Scientist: The target is a C-type lectin domain-containing protein from Chrysomelinae, with this sequence: MVFKIALLCFYIFHVGSGYAVPEAESGNDLAAPELPLYYFDSSAYYFQKFFRATQQQGELFCKNLNMELVDVQSKRENDYLFDTIASLVDYVNTDFWTSGVQSGDIWYWTSTGQPFSYTNWGSSKGSGNCLNISYDSSVNSMSWDKSDCTETKYVICEGEGHPVTTTTTTTTTTTLEPPTSPDAF

The starting design is a 69-residue minibinder: MSKKSEKDSKKFQKKLRKFAKENKFKDMKELAEKFRKFFEKNKDKIVFSPEFVKEFIEIIIKYKKKLKQ

Where do they meet?

Colleague: The binder's second and third helices and the loop between them cover a hydrophobic patch on the target, formed by Leu35, Phe50 and Phe51 in loops and Phe61 and Leu65 in a helix. Every structure and binding outcome here is calculated, with nothing measured.

Scientist: What do the binder replacements Pro50Asn, Val53Thr and Ile61Ser do?

Colleague: Predicted binding is improved, and this becomes the current lead. All three are in the third helix. Asn50 still lies against the target's Asn64, and Thr53 keeps valine's contacts with the target's Phe61, Asn64 and Leu65. Ile61 rests on the target's Glu34 and Leu35, whereas Ser61 meets Pro33 and hydrogen-bonds to the Glu34 backbone. That bond may help, although binder Lys65 loses its salt bridge to Glu34 and no replacement is tested alone.

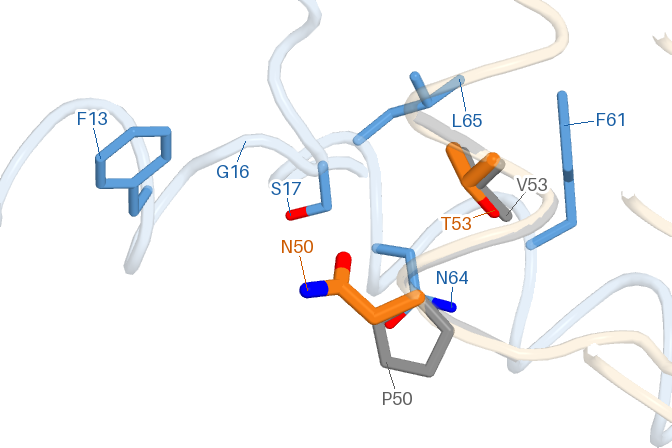
Val53Thr and Pro50Asn near target Phe61, Asn64 and Leu65, with the old binder laid onto the new pose, old side chains gray, new ones orange and target residues blue. Dashes in these pictures mark polar contacts in a single prediction; only those that persist from model to model count as bonds in the text.

Scientist: How about Lys29Arg, Phe48Gln and Lys65Glu?

Colleague: That variant is expected to be a much weaker binder. In the binder's loop, Phe48 lies against the target's Phe51, Ala53 and Gln57; glutamine reaches only Gln57 and Leu60, and the pose shifts. In the second helix, Arg29 scarcely reaches the target's Asp90, with which lysine forms a salt bridge. Position 65 contributes little either way. Losing the ring or the salt bridge could be responsible.

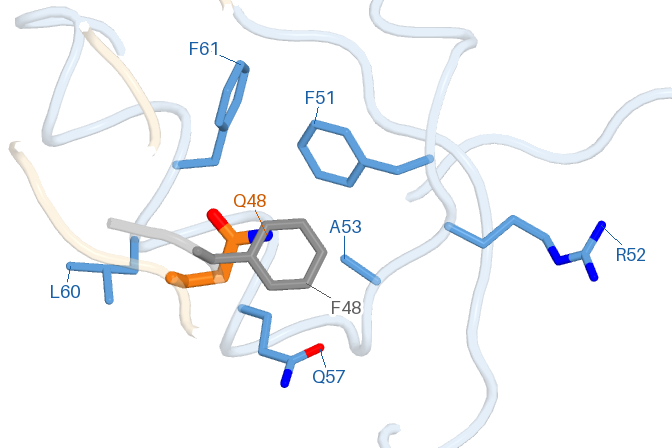
Phe48Gln with target Phe51, Ala53, Gln57 and Leu60.

Scientist: And Phe39Tyr, Phe48Leu and Lys65Ile?

Colleague: Predicted binding is sharply reduced. Leu48 keeps the target's Phe51 and Gln57 but loses Ala53. Tyr39, in the second helix, keeps the target's Phe51 but loses Phe50, and Ile65 finds no lasting partner. The binder moves and picks up contacts elsewhere, which apparently fail to make up for the two phenylalanines.

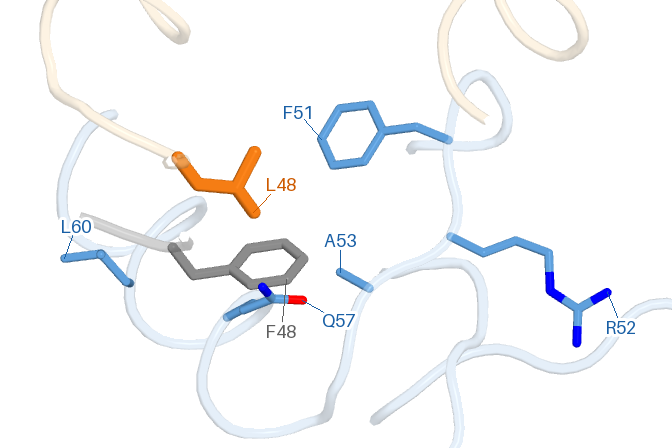
Phe48Leu with target Phe51, Ala53 and Gln57.

Scientist: What happens with Phe35Trp, Glu40Trp and Phe48Glu?

Colleague: The combination is predicted to be strongly deleterious. No reliable pose emerges, so the new contacts are unknown. In the lead's second helix, Phe35 rests on the target's Phe50 and Glu40 only grazes its Arg52. Two tryptophans may crowd that face, while Glu48 would put a charge beside the target's Phe51 ring.

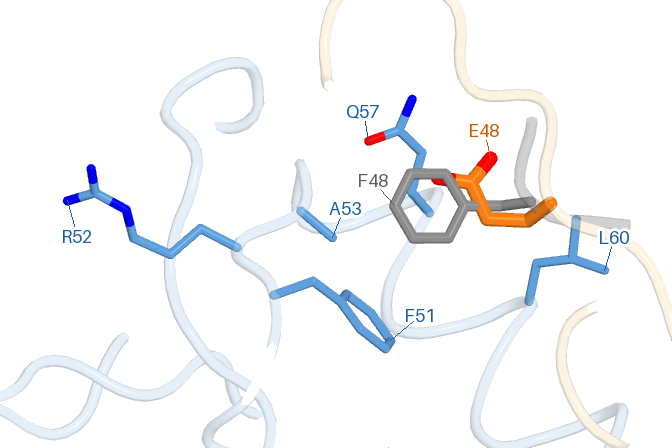
Phe48Glu laid onto the earlier design's pose, near target Phe51, Ala53 and Gln57.

Scientist: Suppose the third helix takes Asn50Pro, Ile60Val and Lys64Asn.

Colleague: Predicted binding is essentially unchanged, so the lead stays. The restored proline meets the target's Asn64 as asparagine does, and the smaller Val60 still reaches the target's Phe50. Binder position 64 only brushes the target's Pro36 with either side chain. The main contacts survive, which fits the outcome.

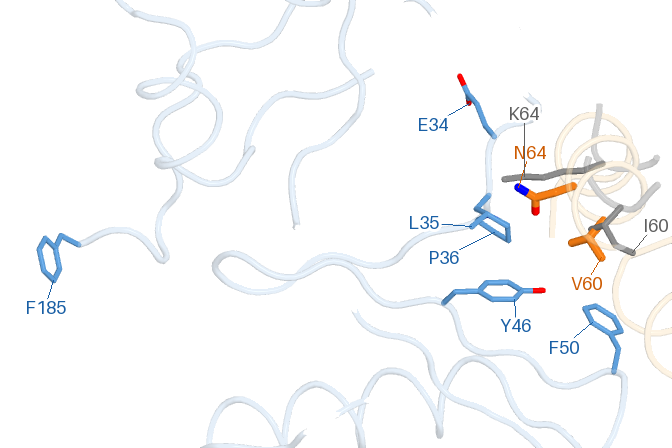
Lys64Asn and Ile60Val near target Pro36 and Phe50.

Scientist: What about Lys54Phe, Phe56Thr and Ile60Arg, in the same helix?

Colleague: The variant badly underperforms in silico, and its placement is uncertain. In the lead, Lys54 has no regular partner, but Phe56 sits among the target's Phe50, Phe51 and Phe61, and Ile60 also meets Phe50. Threonine would probably leave a gap in that aromatic cluster, and arginine would bring a charge into it.

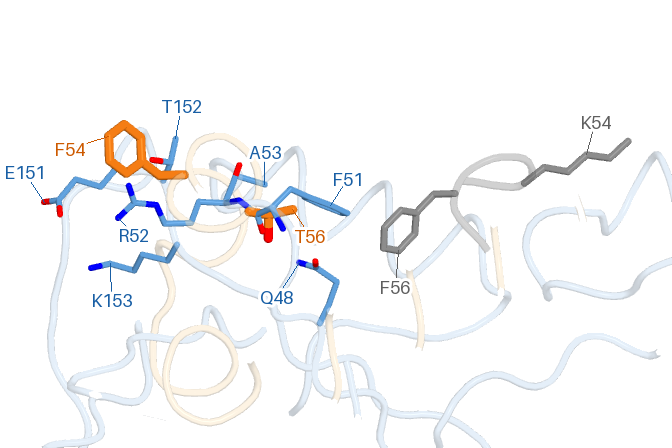
Phe56Thr and Lys54Phe laid onto the earlier design's pose, with target Gln48, Phe51 and Arg52.

Scientist: And Phe39Pro, Lys54Leu and Ile57Pro?

Colleague: Predicted binding is greatly reduced, again without a dependable pose. The lead's Phe39 covers the target's Phe50 and Phe51, and its Ile57, in the third helix, touches the target's Leu35 and Leu65. Proline lacks the backbone hydrogen that helical bonding needs, so both helices may distort as well as lose packing. Position 54 has no steady contact to lose.

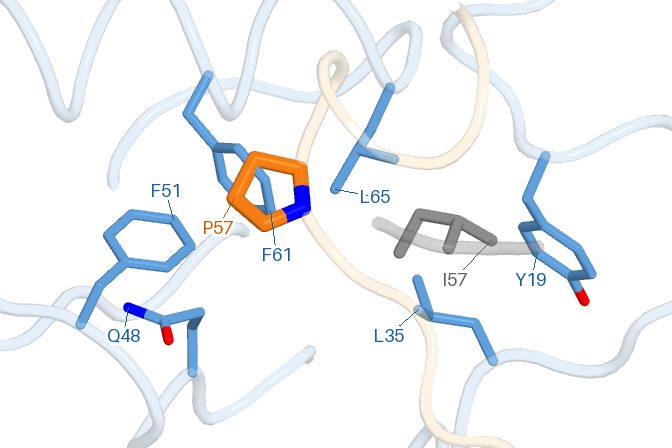
Ile57Pro laid onto the earlier design's pose, near target Leu35, Phe61 and Leu65.

Scientist: How does a round of Leu31Phe, Ile60Val and Lys62Phe fare?

Colleague: It outperforms the current lead in silico and takes its place. Phe31, in the second helix, keeps leucine's contact with the target's Phe50, while Val60 touches both Phe50 and the target's Leu35. In the third helix, Lys62 has no steady partner, but Phe62 lies against the target's Gly18 and Tyr19. The pose shifts, and the first helix joins in: binder Arg17 meets target Val21, and binder Ala20 and Lys21 meet Tyr19. This added surface plausibly explains the gain, though no single replacement can claim it.

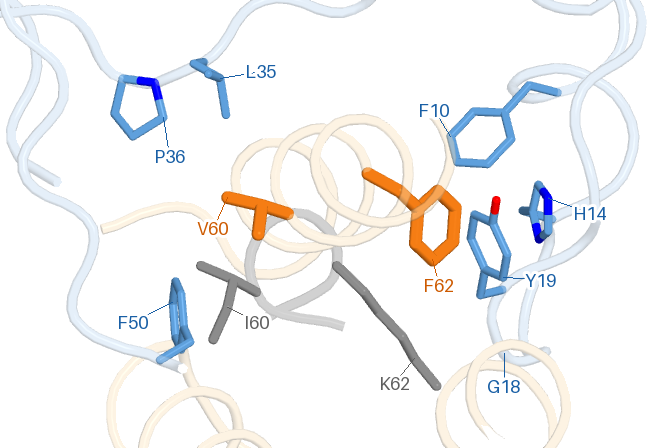
Ile60Val and Lys62Phe with target Gly18, Tyr19, Leu35 and Phe50.

Scientist: From there, what do Lys54Leu, Glu58Asp and Lys65Phe do?

Colleague: The result is expected to be a weaker binder. In the third helix, Glu58 lies along the target's Pro22 and Pro33, whereas the shorter aspartate only skims Tyr19. Positions 54 and 65 have no steady contact before or after, so their new hydrophobic groups seem wasted. The pose moves, and binder Arg17, Lys21 and Phe35 lose contacts.

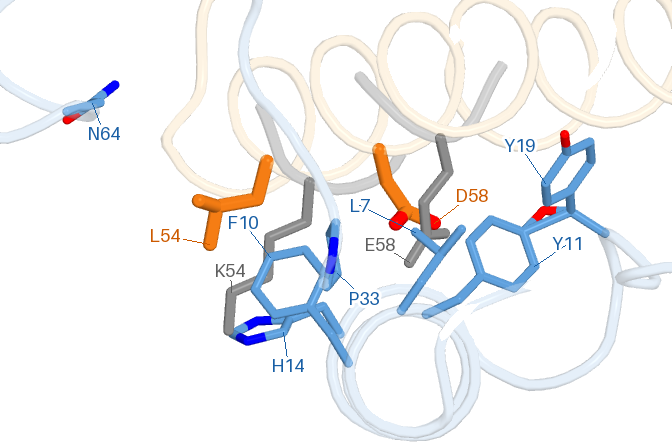
Glu58Asp and Lys54Leu near target Tyr19, Pro33 and Asn64.

Scientist: What of Phe31Tyr, Glu40Asp and Ile46Glu?

Colleague: Together they are predicted to be highly deleterious. Tyr31 still meets the target's Phe50, but Asp40 loses the salt bridge that Glu40 makes with the target's Arg52 in this lead, perhaps for lack of reach. In the loop, Glu46 gives up isoleucine's faint contact with the target's Phe51. Binder Arg36 also loses its hydrogen bond to the target's Lys49 backbone. These polar losses may account for much of the drop.

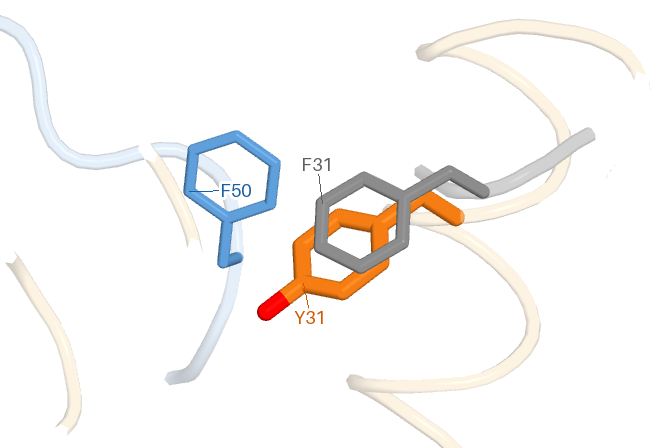
Phe31Tyr beside target Phe50.

Scientist: And Asn50Leu, Val60Leu and Phe62Tyr?

Colleague: That set is predicted to be neutral, and the lead is kept. Leu50 still touches the target's Asn64. Leu60 holds the target's Phe50 and trades Leu35 for Pro36. Tyr62 loses the target's Gly18 and only grazes Tyr19, suggesting that close packing by this ring is dispensable.

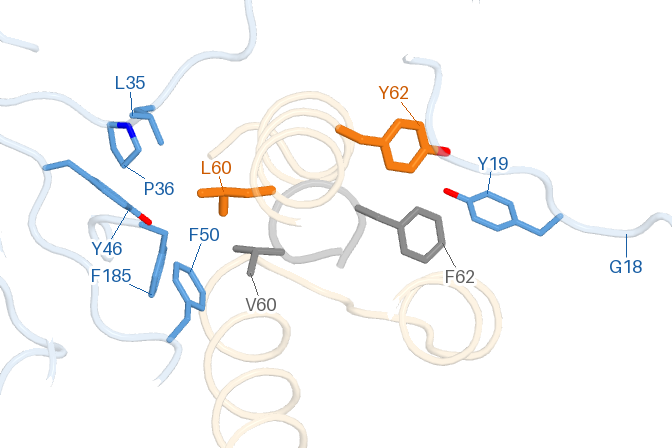
Val60Leu and Phe62Tyr with target Tyr19, Leu35, Pro36 and Phe50.

Scientist: What comes of Phe31Tyr, Phe48Asn and Val60Ile?

Colleague: Predicted binding is severely reduced, with no trustworthy pose. In the lead, positions 31 and 60 both touch the target's Phe50, and earlier leads accommodate Ile60. Small, polar Asn48 seems unlikely to cover the target's Phe51, Ala53 and Gln57 as the ring does. However, Tyr31 appears in another poor variant too, so it may share the blame.

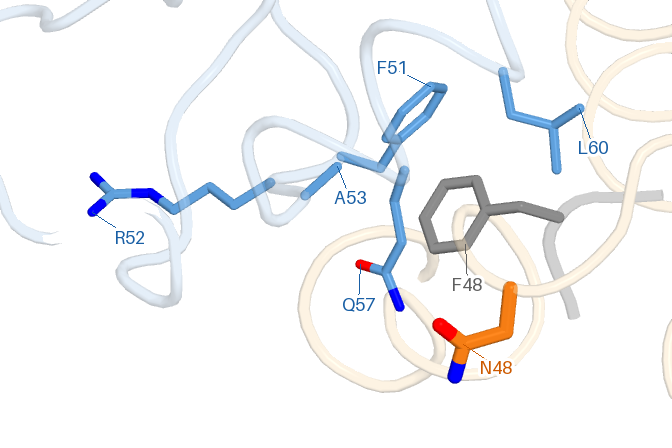
Phe48Asn laid onto the earlier design's pose, near target Phe51, Ala53 and Gln57.

Scientist: How about Phe35Met, Ser49Asp and Phe62Tyr?

Colleague: Predicted binding is about the same, and the lead stands. Flexible, hydrophobic Met35 keeps the contact with the target's Phe50. In the loop, Asp49 loses serine's backbone hydrogen bond to the target's Asn64. Tyr62 has no steady partner, and several binder contacts with the target's Tyr19 and Val21 disappear. The contacts don't explain why this costs so little.

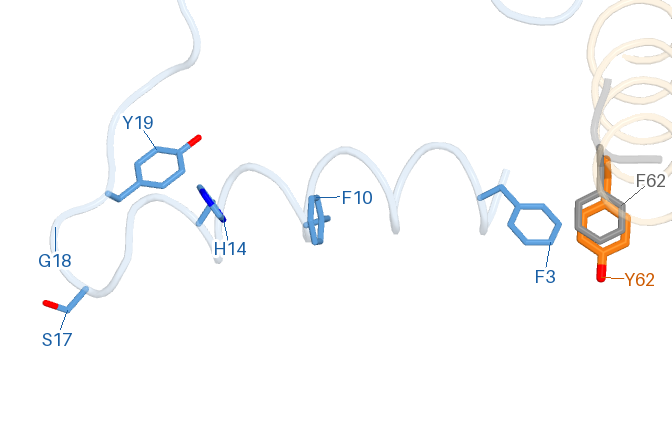
Phe62Tyr near target Ser17, Gly18 and Tyr19.

Scientist: What do Glu55Ile, Ile59Gln and Tyr63Arg do?

Colleague: They give what is expected to be a far weaker binder. In the lead, all three third-helix residues press against the target's Tyr19, with Glu55 hydrogen-bonding to it and Tyr63 to its backbone. None of the new side chains holds a contact, the pose shifts, and the first helix lets go of the target's Tyr19 and Val21. The three original residues probably cradle that tyrosine together.

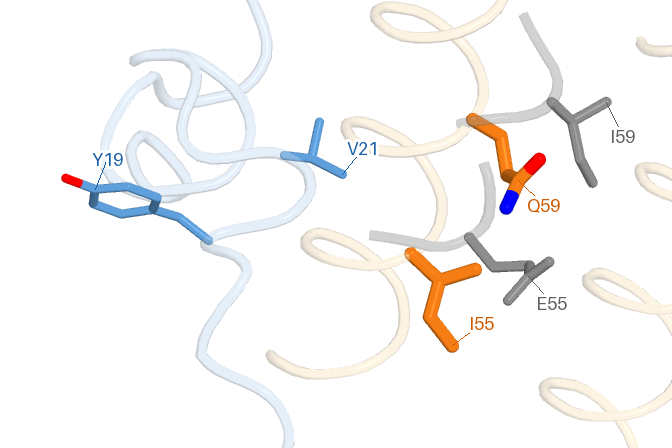
Glu55Ile and Ile59Gln with target Tyr19 and Val21.

Scientist: And Ser49Glu, Glu55Arg and Phe56Ile?

Colleague: This variant underperforms in silico by a wide margin. The lead's Phe56 spans the target's Tyr46, Gln48, Phe50, Phe51 and Phe61, while isoleucine reaches only the last two. Arg55 loses the target's Tyr19, and the first helix disengages as the pose moves. Glu49 loses the bond to the target's Asn64, but so does the tolerated Asp49, making positions 55 and 56 the likelier causes.

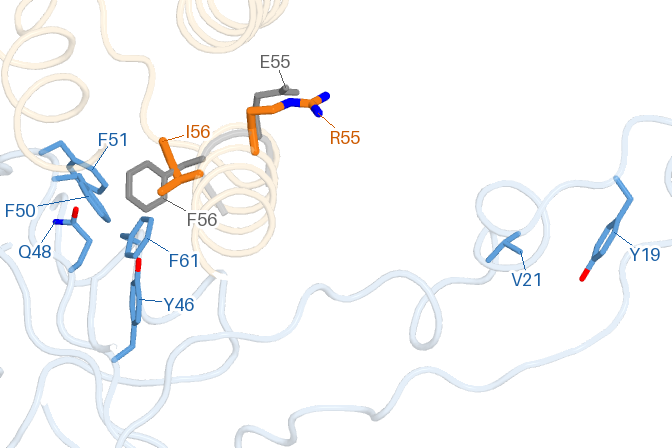
Phe56Ile and Glu55Arg with target Tyr19, Tyr46, Phe50, Phe51 and Phe61.

Scientist: Which design is best overall?

Colleague: The lead from round eight, carrying Leu31Phe, Pro50Asn, Val53Thr, Ile60Val, Ile61Ser and Lys62Phe. Its predicted binding is greatly improved over the start, and its interface is modelled with confidence. Its sequence is: MSKKSEKDSKKFQKKLRKFAKENKFKDMKEFAEKFRKFFEKNKDKIVFSNEFTKEFIEIVSFYKKKLKQ

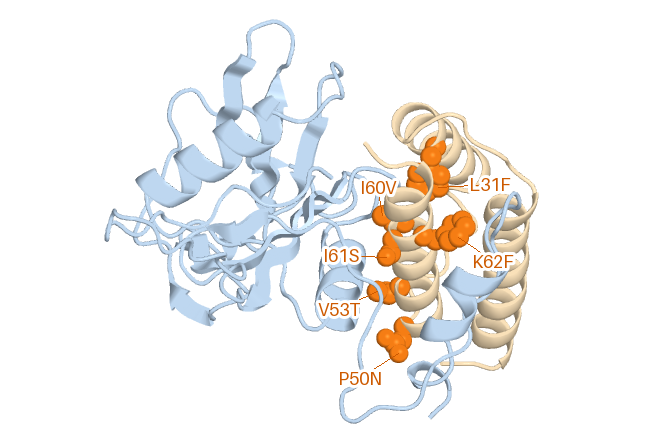
The whole final complex, with the target pale blue, the binder pale orange and side chains that differ from the start as orange spheres.

Scientist: So what does this target want from a binder?

Colleague: Chiefly, the predictions favor hydrophobic cover for the target's Phe50, Phe51 and Phe61, from binder phenylalanines at 31, 39, 48, 52 and 56. Phenylalanine or methionine suits binder position 35, and a medium aliphatic side chain suits 57 and 60. They also favor enclosing the target's Tyr19 with binder Glu55, Ile59 and Tyr63, with an aromatic residue at 62.

Around that core, the preferred design uses Arg36 to reach the target's Lys49 backbone and Asp90, Glu40 for its Arg52, Glu58 for its Pro22 and Pro33, and Ser61 for its Glu34 backbone. Binder position 50 tolerates varied side chains.

The predictions argue against smaller or polar residues at binder positions 48 and 56, charge in the aromatic cluster, prolines in the middle of helices, and shortening the glutamates at 40 and 58. Since replacements always come in groups, each of these preferences is an inference.